The target is ribosomal protein L7Ae/L30e/S12e/Gadd45 from Bacillota.

Target sequence: MSLSKLKKASQTAIGVNESLKAVEEGAAKMVFIAQDADDHIVEPLKQKCNELQLDIKYVTTMKELGQAAGIEVNATSACIID

Starting antibody Fv, numbered sequentially along each chain: VH: QVQLQESGPGLVKPSETLSLTCTVSGFPVSWGVWHWVRQAPGKGLEWLGVIYPTGRTLYNTPFTSRLTISVDTSKNQFSLKLSSVTAADTAVYYCARGALNQLSHWGQGTLVTVSS VL: EIVLTQSPDFQSVTPKEKVTITCRASQSDVLSIHWYQQKPDQSPKLLIKHDDILVSGIPSRFSGSGSGTDFTLTINSLEAEDAATYYCQQDKFGRVTFGQGTKLEIK

Modelled complex:
């Protein structure tokens, strides 16, 4: 369900740094984090979402998240923008 | 806990500028996405516009020439100015916080009447 | 511009019945629909986000569903306190639109 929305999105942010920027600018509409990503890599994004009281959608694997985002590599996180 | 409260005059004369302030508690105004929504008596919700943390604004099309939304970080407030009002602008005005583009927190609303 | 059309505009309902409210989007590229409840003389309250996600603290008798252009809000076993006006909302390209509202009254 939520991953199908990511596949259909016309604009996304991929990875922690792009996701943080989208979240801080208020552009993110959904935030995804892969459960098998290294905790230290994704922790800044988790902390920022908690500060802003924003929900996170967890995805089982980085492979599944990367595929839903339409890229050929694994993704630690992603945001839907539009 | 994030709380929002509208304030401003309840009566505005035709052709003048409607000016409202939303005071934000429990959350820095500079971090949020802030909306204005209104509701004419007995009518539905009408979105007016939004301001983002970057300062970027987006206004509903009928209001683009009359509407200004701004932020005052020193007072932790954001504001609405609507120029050249008519009786059609009589409504309850709400401020709201956007969270992932949902309107998650709303003020109590304030009635503004446009009358001679 | 995306127009949201709700159905019905008004419904008189009996407690304990199942109620379904629909929201149709004028374009199929709507990403998500959110639902709000507004009781008389109160601010709107967010009930359902992203089509079908129940907001924390909202009774489980409320549910959402739909995709594409057709979305529904369902109240299973209506309570008297559910008498209110309900609105759907979308936000494609950051521009918010609301449906015209559906008013529920208790018989």
């Amino acid at each position: 369900m939520s991953l199908s929305k990511l596949k259909k999105a016309s604009q996304t942010a991929i990875g922690v740094n792009e996701s943080l920027k989208a979240v801080e600018e208020g552009a993110a509409k959904m935030v995804f984090i892969a459960q098998d990503a290294d905790d230290h890599i994704v922790e800044p994004l988790k902390q920022k979402c908690n500060e802003l009281q924003l929900d996170i959608k967890y995805v089982t694997t980085m492979k599944e998240l990367g595929q839903a985002a339409g890229i050929e590599v694994n993704a630690t996180s992603a945001c839907i923008i539009d | 806990q994030v709380q929002l409260q509208e304030s401003g005059p309840g009566l505005v004369k035709p052709s003048e500028t409607l000016s409202l302030t939303c005071t934000v508690s429990g959350f820095p105004v500079s971090w949020g996405v802030w909306h204005w929504v209104r509701q004419a008596p007995g009518k539905g919700l009408e979105w007016l516009g939004v301001i983002y943390p970057t300062g970027r604004t987006l206004y509903n099309t009928p209001f683009t020439s009359r509407l200004t939304i701004s932020v005052d970080t020193s007072k932790n407030q954001f504001s609405l100015k609507l120029s050249s009002v008519t009786a059609a602008d009589t409504a309850v005005y709400y401020c709201a916080r956007g969270a992932l583009n949902q309107l998650s927190h709303w003020g109590q609303g304030t009635l503004v009447t446009v009358s001679s | 511009e995306i127009v949201l059309t709700q159905s019905p505009d008004f419904q008189s309902v009996t407690p304990k019945e199942k109620v379904t409210i629909t929201c149709r989007a004028s374009q199929s590229d709507v990403l998500s629909i959110h639902w709000y409840q507004q009781k008389p003389d109160q601010s709107p309250k967010l009930l359902i986000k992203h089509d079908d996600i129940l907001v924390s603290g909202i009774p489980s008798r409320f549910s959402g569903s739909g995709s594409g252009t057709d979305f529904t809000l369902t109240i299973n076993s209506l309570e008297a306190e559910d008498a209110a006006t309900y609105y759907c909302q979308q936000d494609k390209f950051g521009r918010v639109t609301f449906g015209q509202g559906t008013k529920l009254e208790i018989k």

None of these antibodies has been made or assayed, so every structure and binding effect is a prediction.

The first step combines two substitutions: tryptophan in place of heavy Arg97 and glutamine in place of light Asp91. The arginine, in CDR-H3, hydrogen-bonds to the backbone of target Leu52. The aspartate, in CDR-L3, holds target Lys29 through a salt bridge and a hydrogen bond from its own backbone. Predicted affinity falls sharply, and the starting design remains the parent sequence. The variant has no reliable placement on the target. Either substitution could be responsible, and this step cannot separate them.

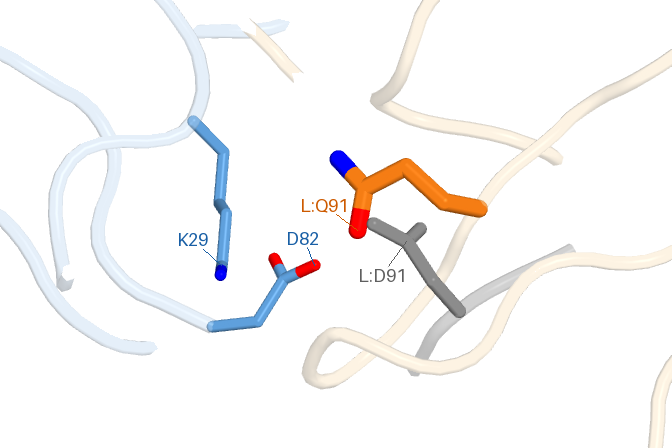
Glutamine (orange) in place of light Asp91 (gray), with target Lys29 and Asp82 in blue. Only one of the repeated predictions is pictured each time, with dashes for its possible hydrogen bonds; the description keeps to bonds found in a majority of the models.

Next comes arginine in place of light Lys49, a framework residue that forms a salt bridge with target Asp55. The modelled interaction gets much weaker, and no dependable complex emerges. Because the positive charge is preserved, the likelier problem is fitting arginine's longer side chain and broad tip into this space.

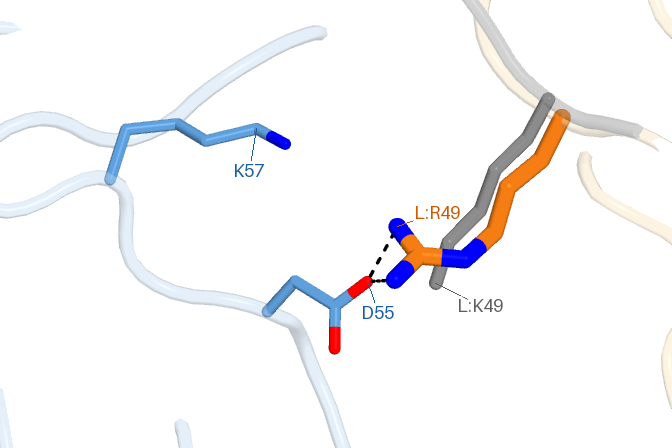
Arginine in place of light Lys49, with target Asp55 and Lys57.

Heavy Val33, in CDR-H1, rests against target Gly26. Tyrosine in place of this valine is predicted to diminish binding greatly. The ring reaches target Gly26, Leu52 and Leu54, while heavy Arg97 picks up target Gln53 and light Val30 meets target Lys8. However, heavy Phe27 and Trp31 both lose target Leu52, and heavy Pro53 loses target Glu25. The bulky ring seems to make its new contacts by displacing more valuable ones.

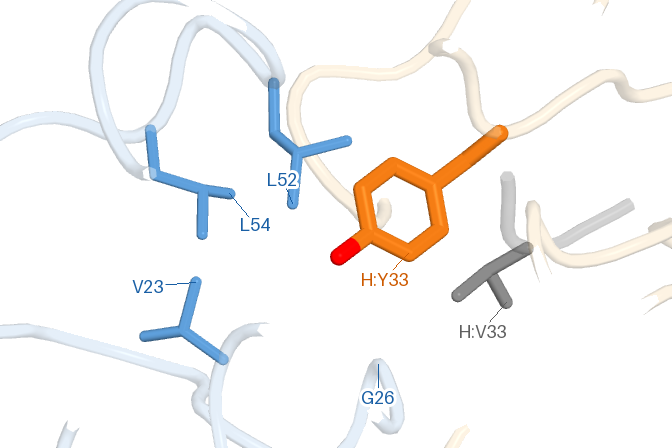
Tyrosine in place of heavy Val33, with target Val23, Gly26, Leu52 and Leu54.

In the same loop, glutamate goes in place of heavy Phe27, whose ring lies against target Leu52. Predicted affinity falls steeply. The bound arrangement is uncertain, but a charged carboxylate is probably a poor replacement for a nonpolar ring beside a leucine.

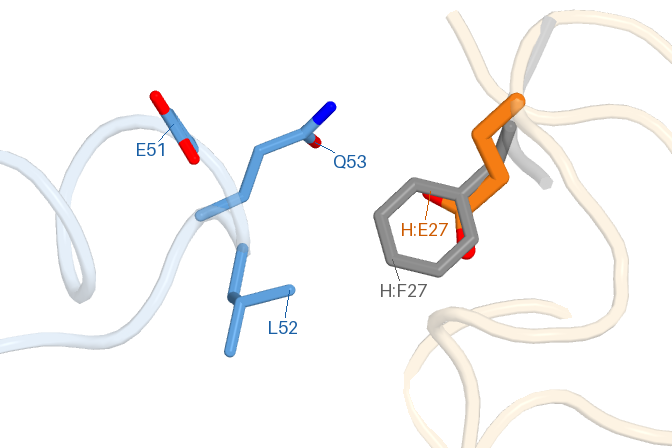
Glutamate in place of heavy Phe27, overlaid on the parent's pose, with target Glu51, Leu52 and Gln53.

The fifth step puts tyrosine in place of heavy Asn101, a CDR-H3 residue touching target Lys29. The modelled interaction gets stronger, and this variant becomes the parent sequence. Tyrosine touches the same lysine. Its ring may cover the lysine's hydrocarbon stem more fully, though the contacts alone do not explain the gain.

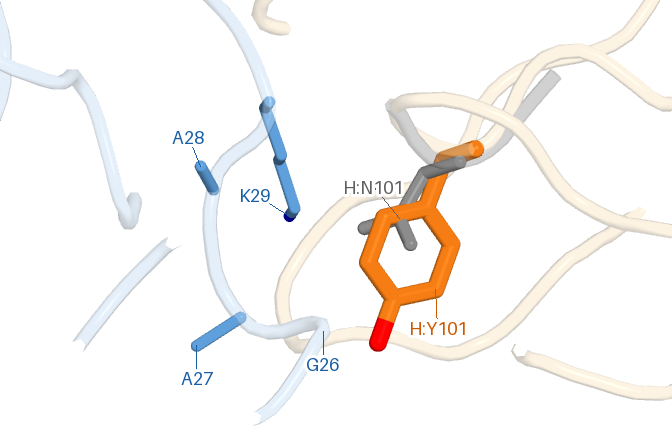
Tyrosine in place of heavy Asn101, with target Gly26, Ala27, Ala28 and Lys29.

In this parent sequence, light Asp91 lies against target Lys29 and hydrogen-bonds to it through the light-chain backbone. With glycine in place of the aspartate, predicted affinity falls a long way, and the antibody cannot be placed with confidence. Glycine removes a negative charge near the lysine and may also loosen the loop that presents the backbone bond.

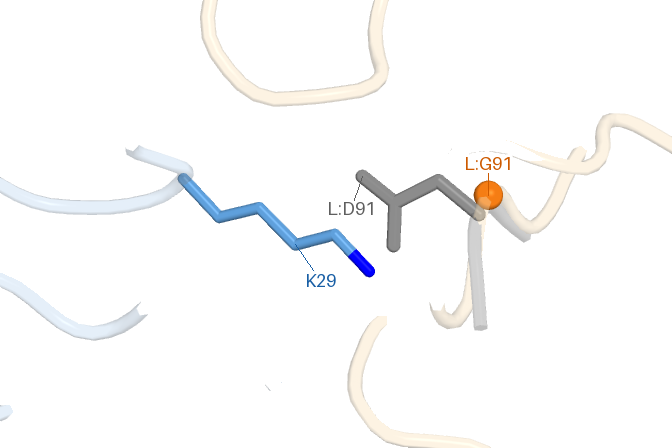
Glycine in place of light Asp91, overlaid on the parent's pose, with target Lys29.

Tryptophan in place of heavy Arg97 now appears alone, again replacing the residue that bonds to the backbone of target Leu52. It is predicted to diminish binding severely, leaving no trustworthy picture of the complex. This substitution is therefore damaging even without a change at light position 91. A rigid indole probably cannot deliver a hydrogen bond where the flexible arginine does.

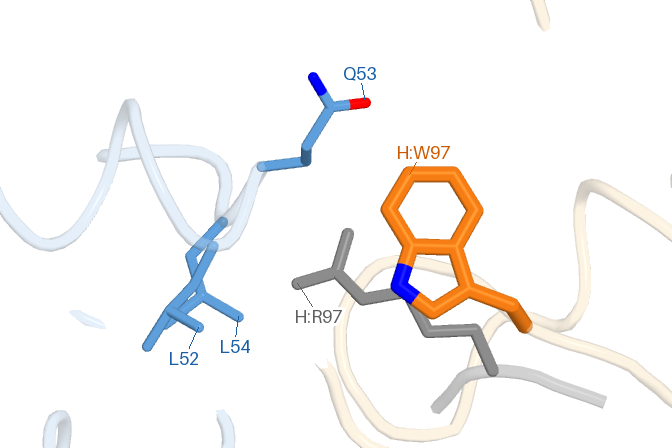
Tryptophan in place of heavy Arg97, with target Leu52, Gln53 and Leu54.

The following step puts leucine in place of heavy Arg97, with the same bond to target Leu52 as its starting point. The modelled interaction gets far weaker, and its geometry is unresolved. Leucine is smaller than tryptophan and has no side-chain donor, so the two results suggest that arginine's reach and hydrogen bonding matter, beyond any question of bulk.

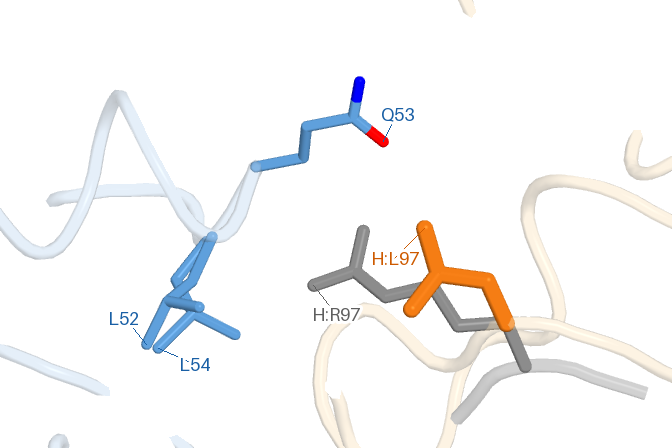
Leucine in place of heavy Arg97, with target Leu52, Gln53 and Leu54.

Heavy Trp31, in CDR-H1, leans on target Glu51 and Leu52. Lysine in place of this tryptophan makes predicted affinity fall sharply, with no convincing bound structure. A lysine could in principle pair with the glutamate, but that apparently does not make up for losing a broad aromatic surface.

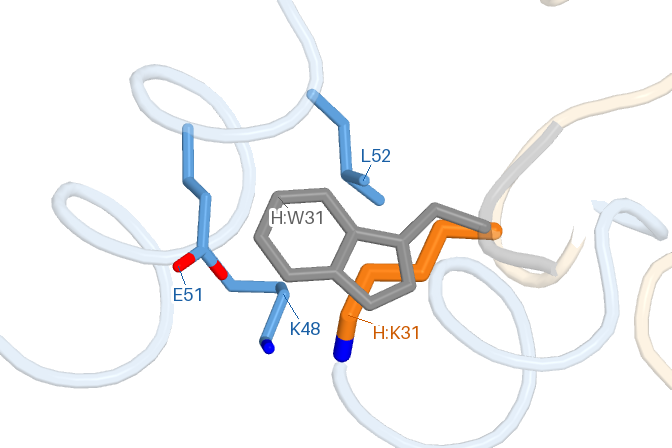
Lysine in place of heavy Trp31, overlaid on the parent's pose, with target Lys48, Glu51 and Leu52.

In CDR-L1, tyrosine goes in place of light Ser32, which only grazes target Lys5. The modelled interaction gets much weaker. No new contacts can be assigned reliably, but crowding is a plausible cause: a residue that makes little contact does not necessarily have room to grow.

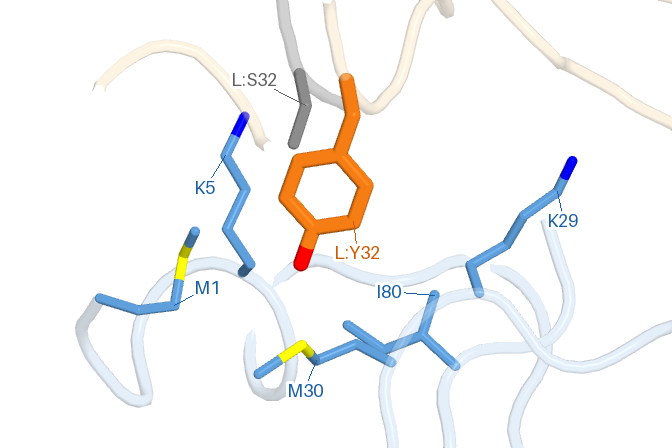
Tyrosine in place of light Ser32, with target Met1, Lys5, Lys29, Met30 and Ile80.

The next substitution is asparagine in place of light Phe93, a CDR-L3 residue whose backbone hydrogen-bonds to target Asp82. It is predicted to boost binding and joins heavy Tyr101 in the parent sequence. The backbone bond survives, and light Leu31 gains a contact with target Ala9. That bond needs no ring, and a small polar side chain may be more comfortable beside the acidic end of the target.

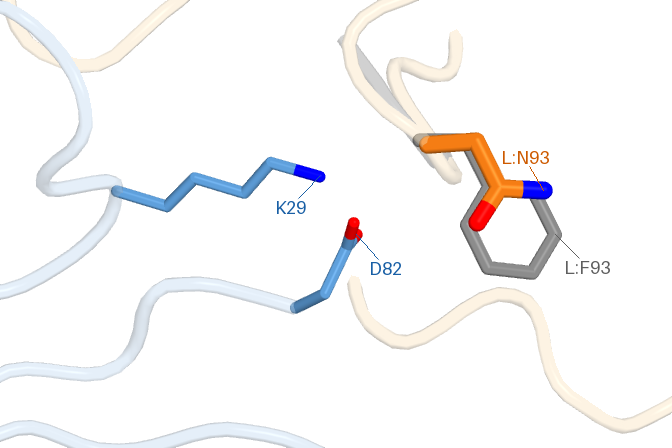
Asparagine in place of light Phe93, with target Lys29 and Asp82.

Back in CDR-H1, tryptophan goes in place of heavy Phe27, which still sits against target Leu52. Predicted affinity falls heavily, and the variant's position on the target is unclear. Taken with the glutamate result, this suggests that the site needs a nonpolar side chain of a particular size and shape.

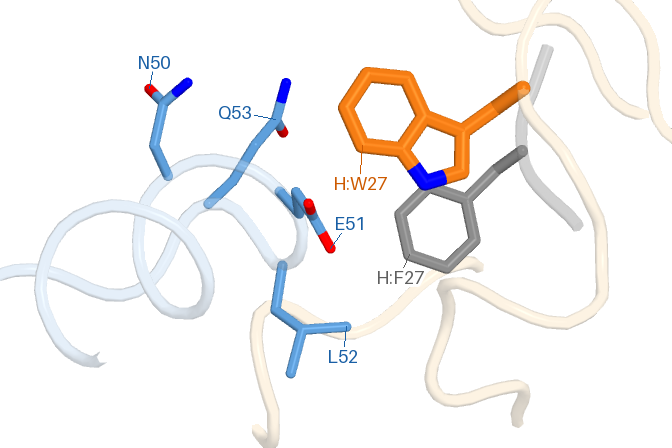
Tryptophan in place of heavy Phe27, with target Asn50, Glu51, Leu52 and Gln53.

Another exchange of rings puts tyrosine in place of heavy Trp31, the neighbour of target Glu51 and Leu52. The modelled interaction gets weaker, so tryptophan stays. Tyrosine keeps both contacts, and the loss is milder than with lysine. An aromatic face seems useful here, with the larger one probably covering more of the patch.

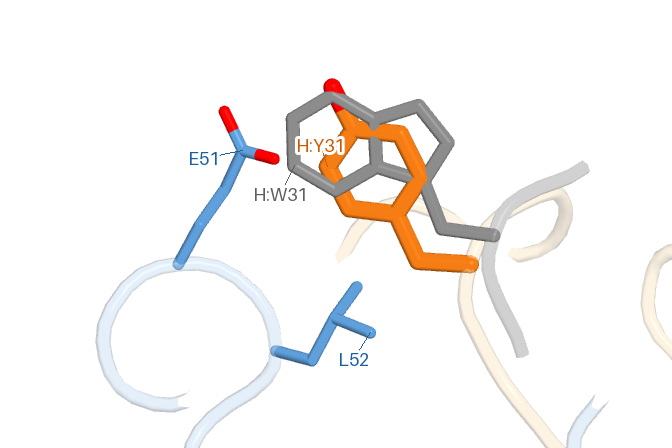
Tyrosine in place of heavy Trp31, with target Glu51 and Leu52.

Histidine then goes in place of light Lys49, the salt-bridge partner of target Asp55. Predicted affinity holds about level, and the parent sequence keeps its lysine. Histidine scarcely reaches the aspartate, while light His50 gains a hydrogen bond to the backbone of target Lys29. Either the new bond compensates or the salt bridge contributes little. Both readings fit the idea that arginine's trouble is its shape.

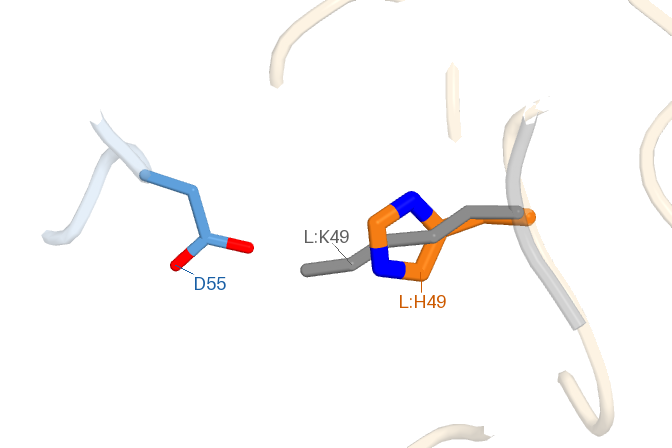
Histidine in place of light Lys49, with target Asp55.

The next step pairs glycine in place of heavy Tyr101 with glutamate in place of light Ile53. The tyrosine rests on target Lys29, whereas the isoleucine, in CDR-L2, has no consistent target contact. Predicted affinity rises, and both substitutions are carried forward. Light Glu53 forms a salt bridge with target Lys57, while heavy Gly101 only brushes target Lys29. Heavy Leu100 adds a contact with target Asp55, and light Leu31 shifts its packing from target Lys8 and Ala9 to Lys5 and Lys29. The new charge pair is an appealing explanation, but glycine may also let CDR-H3 settle differently, so neither substitution can take the credit alone.

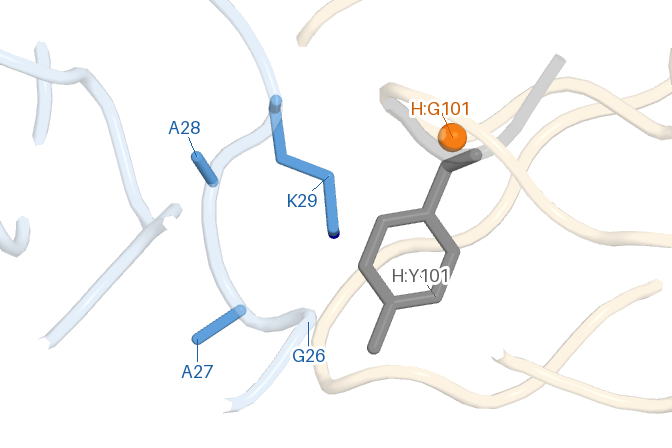
Glycine in place of heavy Tyr101, with target Gly26, Ala27, Ala28 and Lys29.

This variant is the best of the series, with a modelled interaction far stronger than that of the starting design and a confidently predicted interface. It differs from the start by heavy Gly101, light Glu53 and light Asn93.

Its sequence is: VH: QVQLQESGPGLVKPSETLSLTCTVSGFPVSWGVWHWVRQAPGKGLEWLGVIYPTGRTLYNTPFTSRLTISVDTSKNQFSLKLSSVTAADTAVYYCARGALGQLSHWGQGTLVTVSS VL: EIVLTQSPDFQSVTPKEKVTITCRASQSDVLSIHWYQQKPDQSPKLLIKHDDELVSGIPSRFSGSGSGTDFTLTINSLEAEDAATYYCQQDKNGRVTFGQGTKLEIK

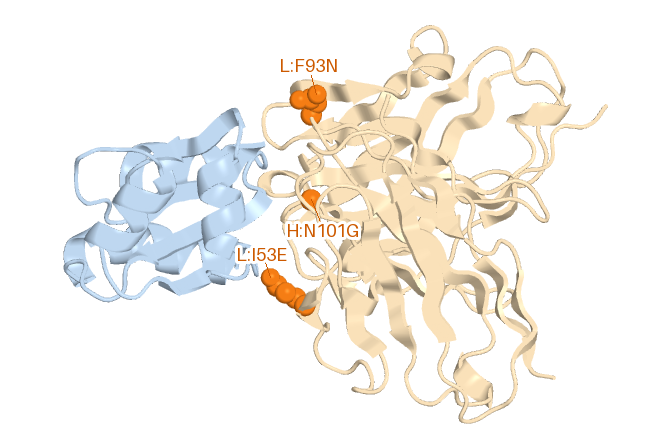
The whole final complex, with the target in pale blue, the antibody in pale orange and the side chains that differ from the start as orange spheres.

Against this target, the predictions favor a closely fitted heavy chain around target Leu52: phenylalanine at heavy 27, a broad tryptophan at heavy 31, and arginine at heavy 97 to bond with the target backbone. They prefer compact valine to tyrosine at heavy 33, beside target Gly26. Heavy Leu100 supplies further packing around target Ala28, Lys29 and Leu54, although no step varies it. Heavy 101 appears more adaptable, since both tyrosine and glycine occur in improved designs.

On the light chain, the favored design meets target lysines with acidic side chains: Asp91 with target Lys29, Asp51 with target Lys5, and Glu53 with target Lys57. Of these, only light Asp91 is probed by a single substitution. Polar asparagine suits light 93, where the backbone makes the bond to target Asp82, and light 49 accepts lysine or histidine. The predictions argue against added bulk at heavy 27, heavy 33, light 32 and light 49, against charges replacing the CDR-H1 rings, and against giving up heavy Arg97 or light Asp91.